# A minibinder against the recombinase XerC

The starting design is a 68-residue minibinder whose long, acidic N-terminal loop lies along the target's strands. Its first helix sits by target Val40 and Phe44. Its second runs from a hydrophobic patch around target Pro87, Ile89 and Val94 to a more polar area around Arg35, His48 and Gln58.

The target is the bacterial site-specific recombinase XerC, possibly just one domain of it: MPASDDERIAAARAYIEALVSHDADKVPFAPGCTRIEFGVKTGFSGDHLRRSLNGGPQYRIIRGTSVPEFTVDGDVVRAKFDLVTKPSIAGRRVGAHIDETFLIPAEDGTIHHIKAVVRPFLTS

Starting binder: EEEEEDVDFDIDMEEEDEDLDADESYRKALRILRRASGNSPASQALRIIVLFPLADIAFYRLEQEAAQ

A model of the two together, with the target as the first chain:
Amino acid sequence: MPASDDERIAAARAYIEALVSHDADKVPFAPGCTRIEFGVKTGFSGDHLRRSLNGGPQYRIIRGTSVPEFTVDGDVVRAKFDLVTKPSIAGRRVGAHIDETFLIPAEDGTIHHIKAVVRPFLTS
Amino acid sequence: EEEEEDVDFDIDMEEEDEDLDADESYRKALRILRRASGNSPASQALRIIVLFPLADIAFYRLEQEAAQ
């Protein structure tokens, strides 16, 4: 059964929620899923991504995210949101604007590729 | 109502090298980190954000070594 736009958005939302919950067991990664961040390949398989989100200490420093804005264009779901971390620098919280695309074909509704454009910021 | 200051972070990277192996990816992430040298608030913020890719790639490299 082909995945609906809403189901594909839900898959992308599950990934984003896992950044904060540290529970990626239900994120529907394709086995060969890859991820690029900063122009750097950072995800090498669905299993790598799931284990990293579940156990990676770097994700423990995330304080939260804004509510993502989703759009769907063909096989791609795009999410725009802010991520805020727990560390403060000179009294300002460190965060990043995230513009992220998820390759989620309707055929299987799983995430095959993730690309994040990350723009760090400091907030008062 | 958030007030923010953008970190001067200019990664003008050629897109789409999905064939990088883990060692090449790690070295590329380290180059980004080296651009964040210094103690300014902006440099420190960038280093915090770059920890995410560095840790992901390092975790993968350790898994590959353990599987050998």

All structures and outcomes here are computed, and none has been tested by experiment. Each step mutates the template, the best design so far. Mutated residues are the binder's, and their contact partners are the target's.

## The second helix and the hydrophobic patch

Step 1 changes isoleucine 48 to tryptophan, isoleucine 49 to threonine and tyrosine 60 to threonine. Ile48 rests on Pro87, Ile89 and Val94, Ile49 on Phe38, Val94 and Pro120, and Tyr60 on Phe44 and His48. The variant is predicted to bind far worse and has no reliable pose. Crowding at 48 or lost hydrophobic surface at 49 and 60 could be responsible.

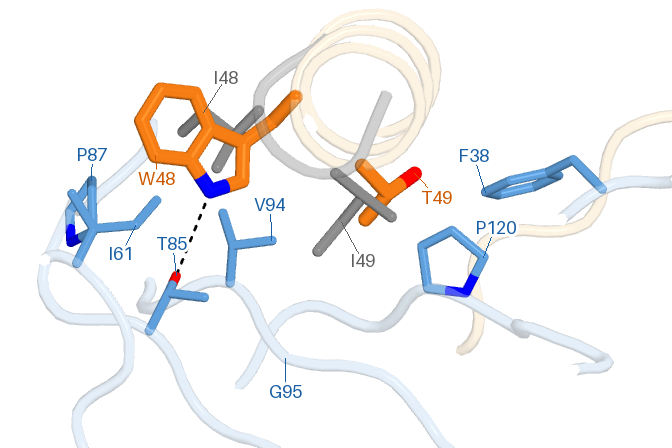
Isoleucine 48 to tryptophan and isoleucine 49 to threonine near Phe38, Pro87 and Val94, with old side chains gray, new ones orange and target residues blue. Dashes in these pictures mark polar contacts in a single prediction; the text follows the consensus of the predictions, so the two can differ.

Step 2 mutates isoleucine 48 to histidine, on that same patch, and glutamate 63 to leucine, at a salt bridge with Arg51. It scores level with the template, which stays. The histidine keeps Pro87 and Val94 and hydrogen-bonds to Thr85, while the leucine lies against target His48 and Arg51. The new contacts may offset the lost ones.

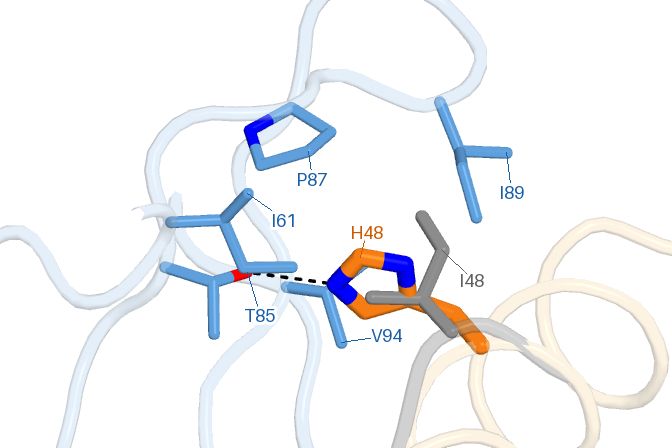
Isoleucine 48 to histidine beside Thr85, Pro87 and Val94.

Step 3 combines glutamate 18 to glycine with alanine 45 to phenylalanine. Glu18 touches Ile36 and hydrogen-bonds to Lys41 and His113, and Ala45 sits against Val94 and Leu122. By the model, binding is much less likely, and no placement is trustworthy. The ring may not fit, though glycine could also loosen the loop.

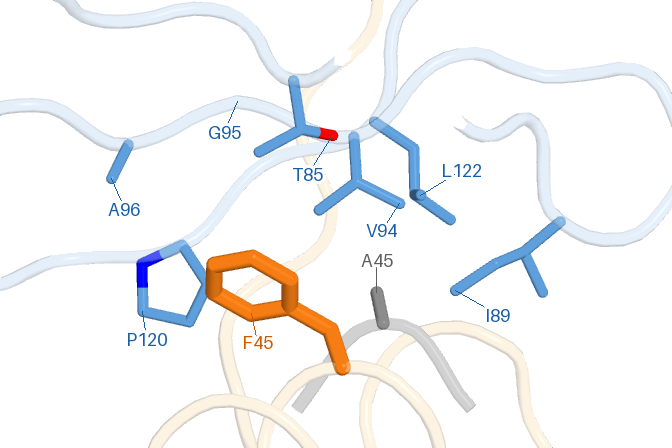
Alanine 45 to phenylalanine among Val94, Pro120 and Leu122.

## The middle of the second helix

Step 4 changes phenylalanine 52 to isoleucine, where the ring contacts Gln58, Tyr59, Ile61 and Ile62. The variant outperforms the template in silico and replaces it. Isoleucine retains Gln58, Tyr59 and Ile61, and binder Pro53 now meets Thr42. A smaller hydrophobic side chain plausibly lets the helix settle closer.

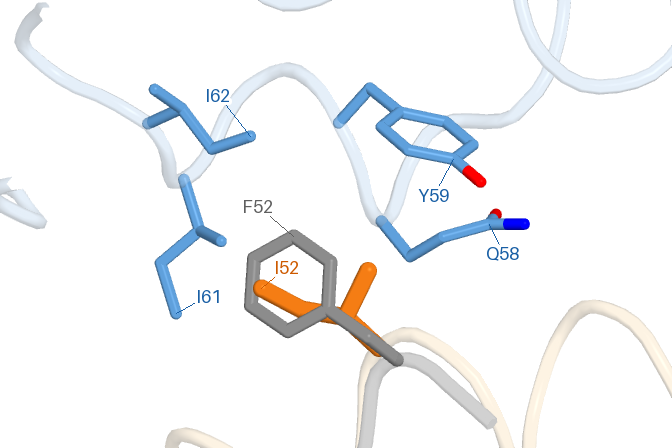
Phenylalanine 52 to isoleucine beside Gln58, Tyr59, Ile61 and Ile62.

Step 5 pairs glutamate 15 to proline with proline 53 to valine. Glu15 only grazes Gly39, while Pro53 lies on Phe38 and Thr42. The design scores far below the template and is dropped. Valine keeps both partners, Pro15 has no lasting contact, and binder Ile52 loses Tyr59. These small shifts hardly explain the drop, which may reflect altered backbone shape at either site.

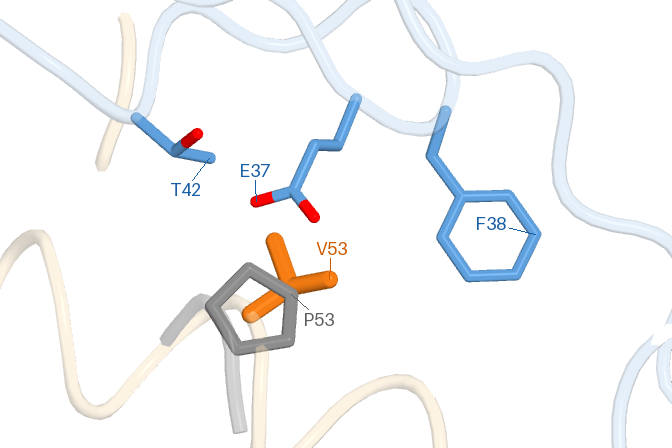
Proline 53 to valine near Glu37, Phe38 and Thr42.

## The N-terminal loop and the polar area

Step 6 makes glutamate 5 to tryptophan and glutamate 15 to leucine. Glu5 has a salt bridge with Arg92 and a backbone hydrogen bond with Leu122, and Glu15 brushes Gly39. Predicted binding is about the same, so the template stands. Trp5 leans on Pro120, binder Glu3 takes over the Leu122 bond, and binder Val7 loses its backbone bond to Pro120. The loop seems able to slide into a comparable arrangement.

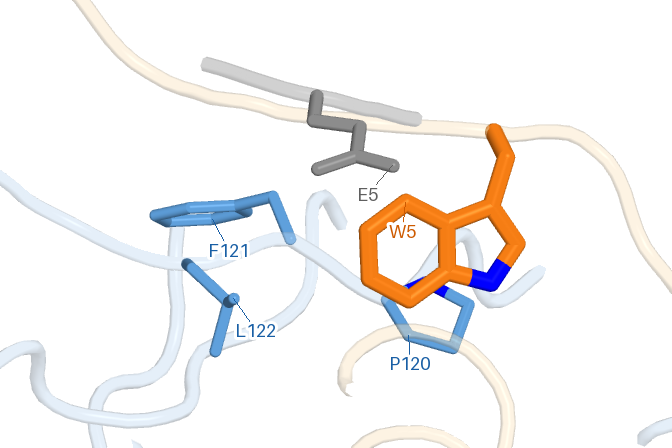
Glutamate 5 to tryptophan by Pro120, Phe121 and Leu122, with the old binder overlaid on the new pose.

Step 7 mutates glutamate 3 to glutamine, glutamate 16 to arginine and alanine 55 to isoleucine. Glu3 makes backbone bonds with Thr123 and Ser124, Glu16 touches Ile36 and pairs with Lys115, and Ala55 meets Gln58. The variant ties with the template in silico and is not kept. Gln3 holds Ser124 and Ile55 holds Gln58, but Arg16 has no stable partner, suggesting that the Lys115 salt bridge is dispensable.

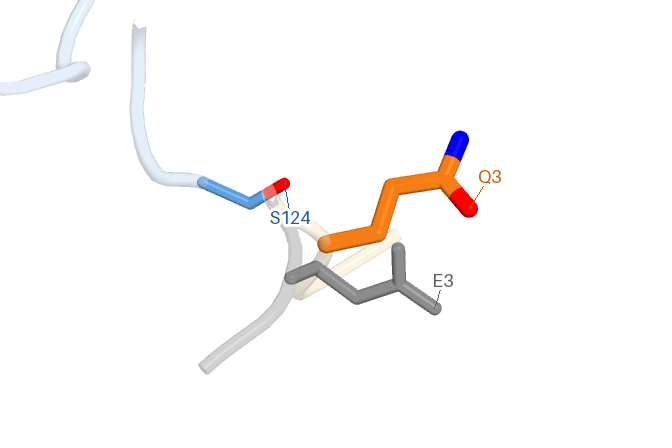
Glutamate 3 to glutamine next to Ser124.

Step 8 changes isoleucine 48 to serine, proline 53 to asparagine and aspartate 56 to leucine. Ile48 covers the hydrophobic patch and Pro53 touches Phe38 and Thr42. Asp56 forms a salt bridge with Arg35 and hydrogen bonds with His48, Ser52, Gln58 and Tyr59. This design is predicted to bind far worse, with no dependable pose. Polar groups facing hydrophobic surface and a leucine facing polar partners are all plausible causes.

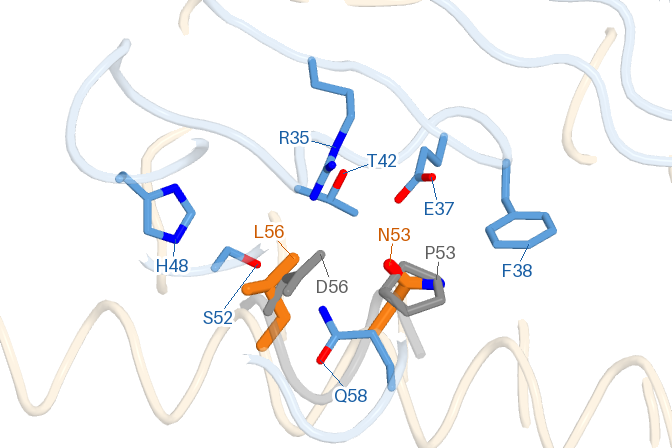
Aspartate 56 to leucine and proline 53 to asparagine near Arg35, Phe38, Thr42 and Gln58.

## The loop around Gly39 and Lys41

Step 9 changes methionine 13 to glutamine, at a contact with Phe38 and Gly39. The model finds binding about as likely as before, and the template is unchanged. Glutamine makes no persistent contact, so the methionine probably contributes little.

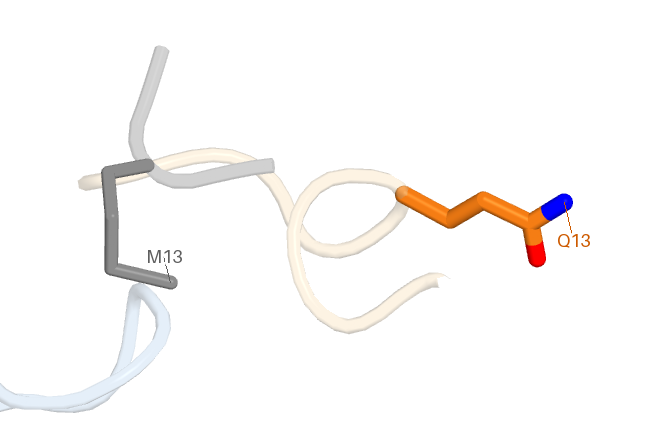
Methionine 13 to glutamine, with the old binder overlaid on the new pose and no target residue near enough to draw.

Step 10 combines glutamate 15 to aspartate, at the edge of Gly39, with glutamate 16 to methionine, at Ile36 and the Lys115 salt bridge. It scores on a par with the template and is set aside. Asp15 stays peripheral and Met16 lies against Gly39 and Lys115. Again, the charge at 16 appears optional.

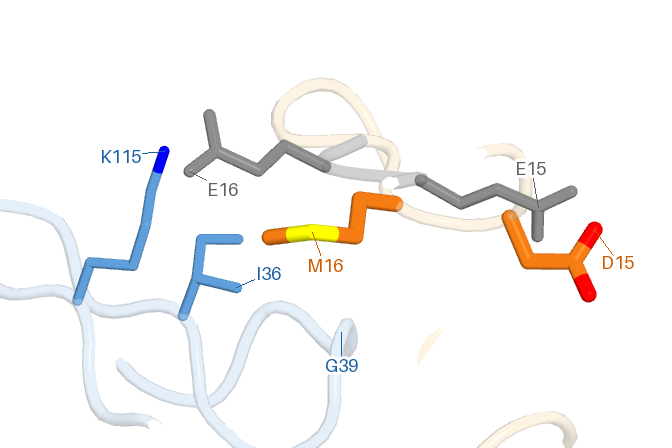
Glutamate 16 to methionine and glutamate 15 to aspartate near Ile36, Gly39 and Lys115.

Step 11 makes leucine 20 to methionine, proline 53 to leucine and phenylalanine 59 to tyrosine. Leu20 skims Lys41 and Phe44, Pro53 rests on Phe38 and Thr42, and Phe59 now only brushes Pro57 and Gln58. The variant underperforms in silico and is discarded. Yet Met20 gains a backbone bond to Lys41, Leu53 adds Glu37, and Tyr59 reaches Arg51 and Ser52. As in step 5, binder Ile52 loses target Tyr59, hinting that replacing the proline shifts the helix.

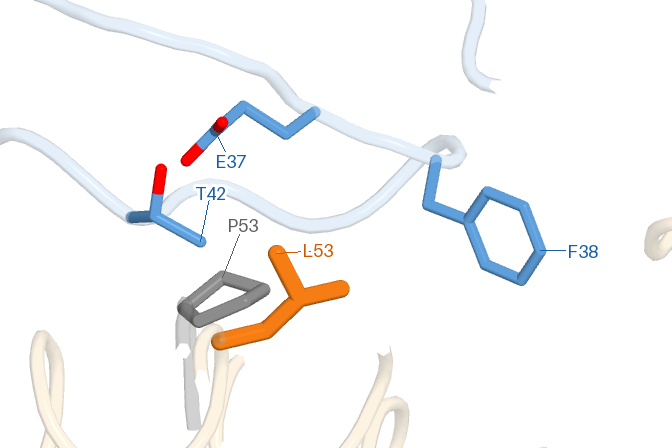
Proline 53 to leucine beside Glu37, Phe38 and Thr42.

## The patch around Val94

Step 12 pairs aspartate 21 to lysine with isoleucine 48 to valine. Asp21 lightly touches Phe44, and Ile48 spans Pro87, Ile89 and Val94. The design scores far below the template, and the model cannot place it reliably. Valine may be too short for the patch, but the charge reversal near target Lys41 could matter too.

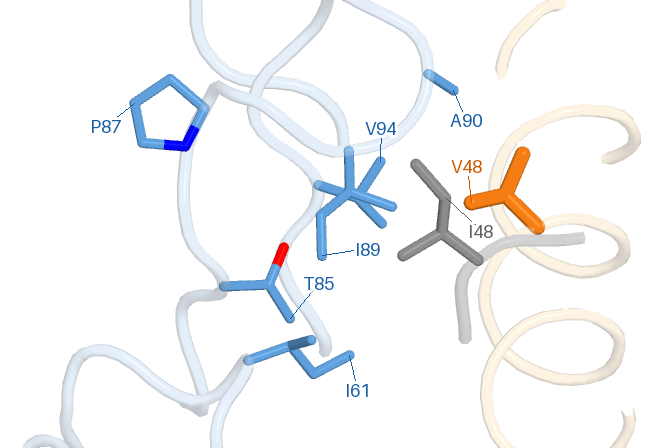
Isoleucine 48 to valine near Pro87, Ile89 and Val94.

Step 13 changes only alanine 45 to leucine, against Val94 and Leu122. Predicted binding is far worse, again without a credible pose. This isolates position 45 and suggests that it has no room for a large side chain, consistent with step 3.

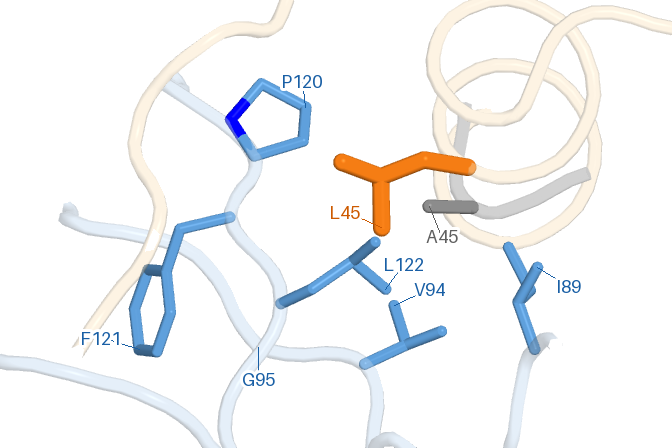
Alanine 45 to leucine among Val94, Pro120 and Leu122.

## The polar area and the loop's outer contacts

Step 14 mutates glutamate 4 to isoleucine, phenylalanine 59 to glutamine and tyrosine 60 to lysine. Glu4 hydrogen-bonds to His97 and touches Phe121 and Thr123, Phe59 grazes Pro57 and Gln58, and Tyr60 lies on Phe44 and His48. The model rates this variant more likely to bind, and it becomes the template. Ile4 rests on Phe121, Gln59 hydrogen-bonds to Ser52, and Lys60 keeps the tyrosine's partners. Each suits its surroundings, but their contributions cannot be separated.

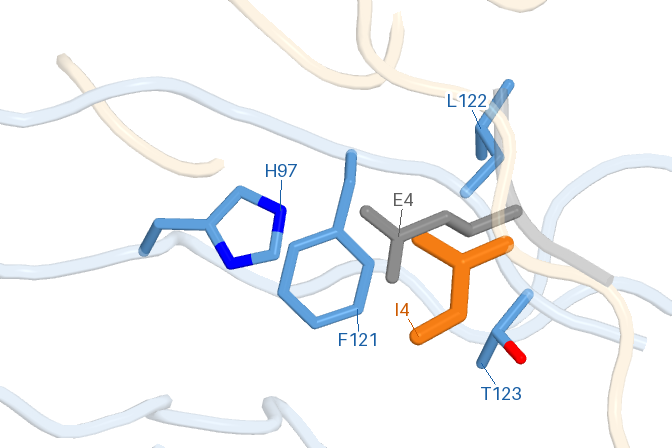
Glutamate 4 to isoleucine near His97, Phe121 and Thr123.

Step 15 combines glutamate 18 to aspartate with aspartate 56 to threonine. Glu18 touches Ile36 and makes a backbone bond to Lys41, while Asp56 pairs with Arg35, close to the like-charged Glu37. Predicted binding is essentially unchanged, and the template stays. Asp18 adds a hydrogen bond to Thr34. Thr56 loses the salt bridge but keeps hydrogen bonds to His48, Gln58 and Tyr59, so polarity may matter more here than charge.

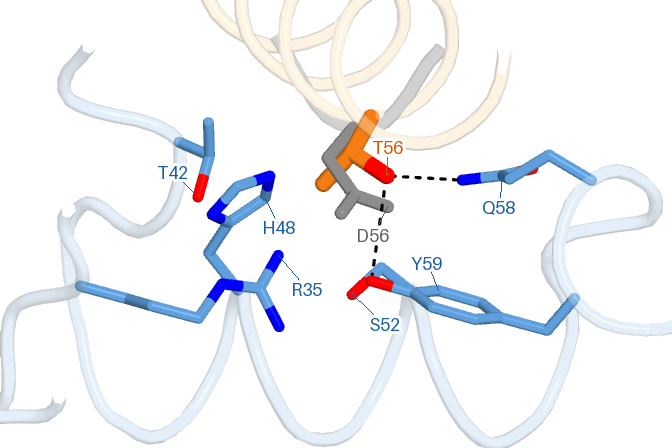
Aspartate 56 to threonine among Arg35, His48, Gln58 and Tyr59.

Step 16 changes glutamate 1 to asparagine and leucine 20 to glutamine. Glu1 has no stable contact, and Leu20 skims Lys41 and Phe44. The variant scores above the template and is adopted. Asn1 brushes Ser124, binder Glu3 gains a bond to Ser124, and Gln20 lies against Lys41 with a backbone hydrogen bond. Either site may help, although Met20 makes the same contacts in the poorer design of step 11.

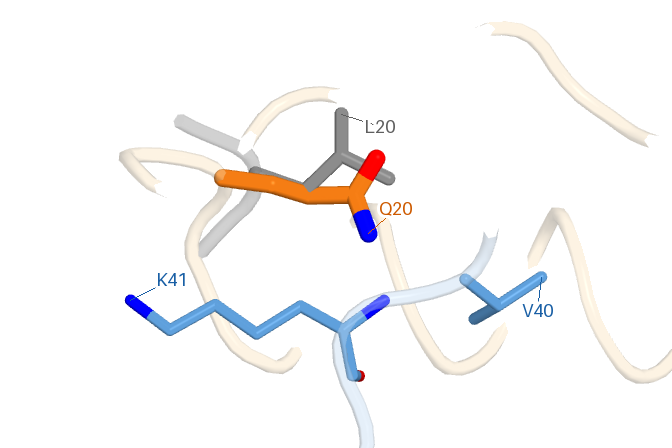
Leucine 20 to glutamine beside Val40 and Lys41.

## What the target wants

The best design carries the mutations of steps 4, 14 and 16. It is predicted to bind far better than the start, with a confidently modelled interface.

Final binder: NEEIEDVDFDIDMEEEDEDQDADESYRKALRILRRASGNSPASQALRIIVLIPLADIAQKRLEQEAAQ

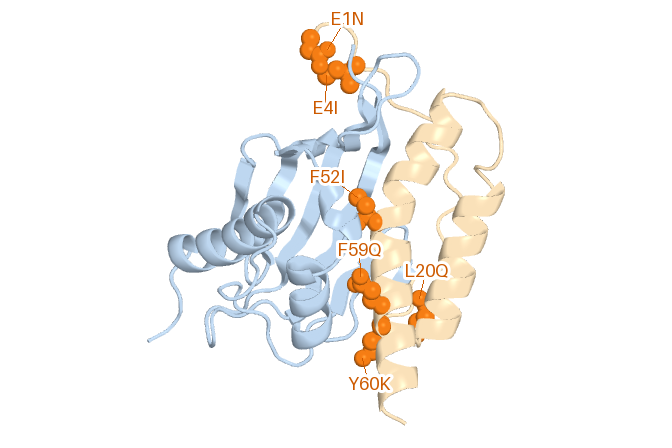
The final complex, with the target pale blue, the binder pale orange and side chains that differ from the start as orange spheres.

The predictions favor a closely fitted second helix. On the binder, that means a small alanine at 45, isoleucines at 48 and 49 over target Val94, and isoleucine rather than phenylalanine at 52. Histidine also appears tolerated at 48. Position 56 suits a small hydrogen-bonding side chain, and Gln59 and Lys60 are compatible with the polar area.

The loop is held by backbone bonds to target Pro120, Leu122, Ser124 and Lys41, with binder Ile4 and Val7 on Phe121. Binder positions 5, 13 and 16 accept varied side chains.

The clearest thing to avoid is bulk at 45. Replacing Pro53, putting tryptophan, serine or valine at 48, or putting leucine at 56 also accompanies worse predicted binding, though always alongside other mutations.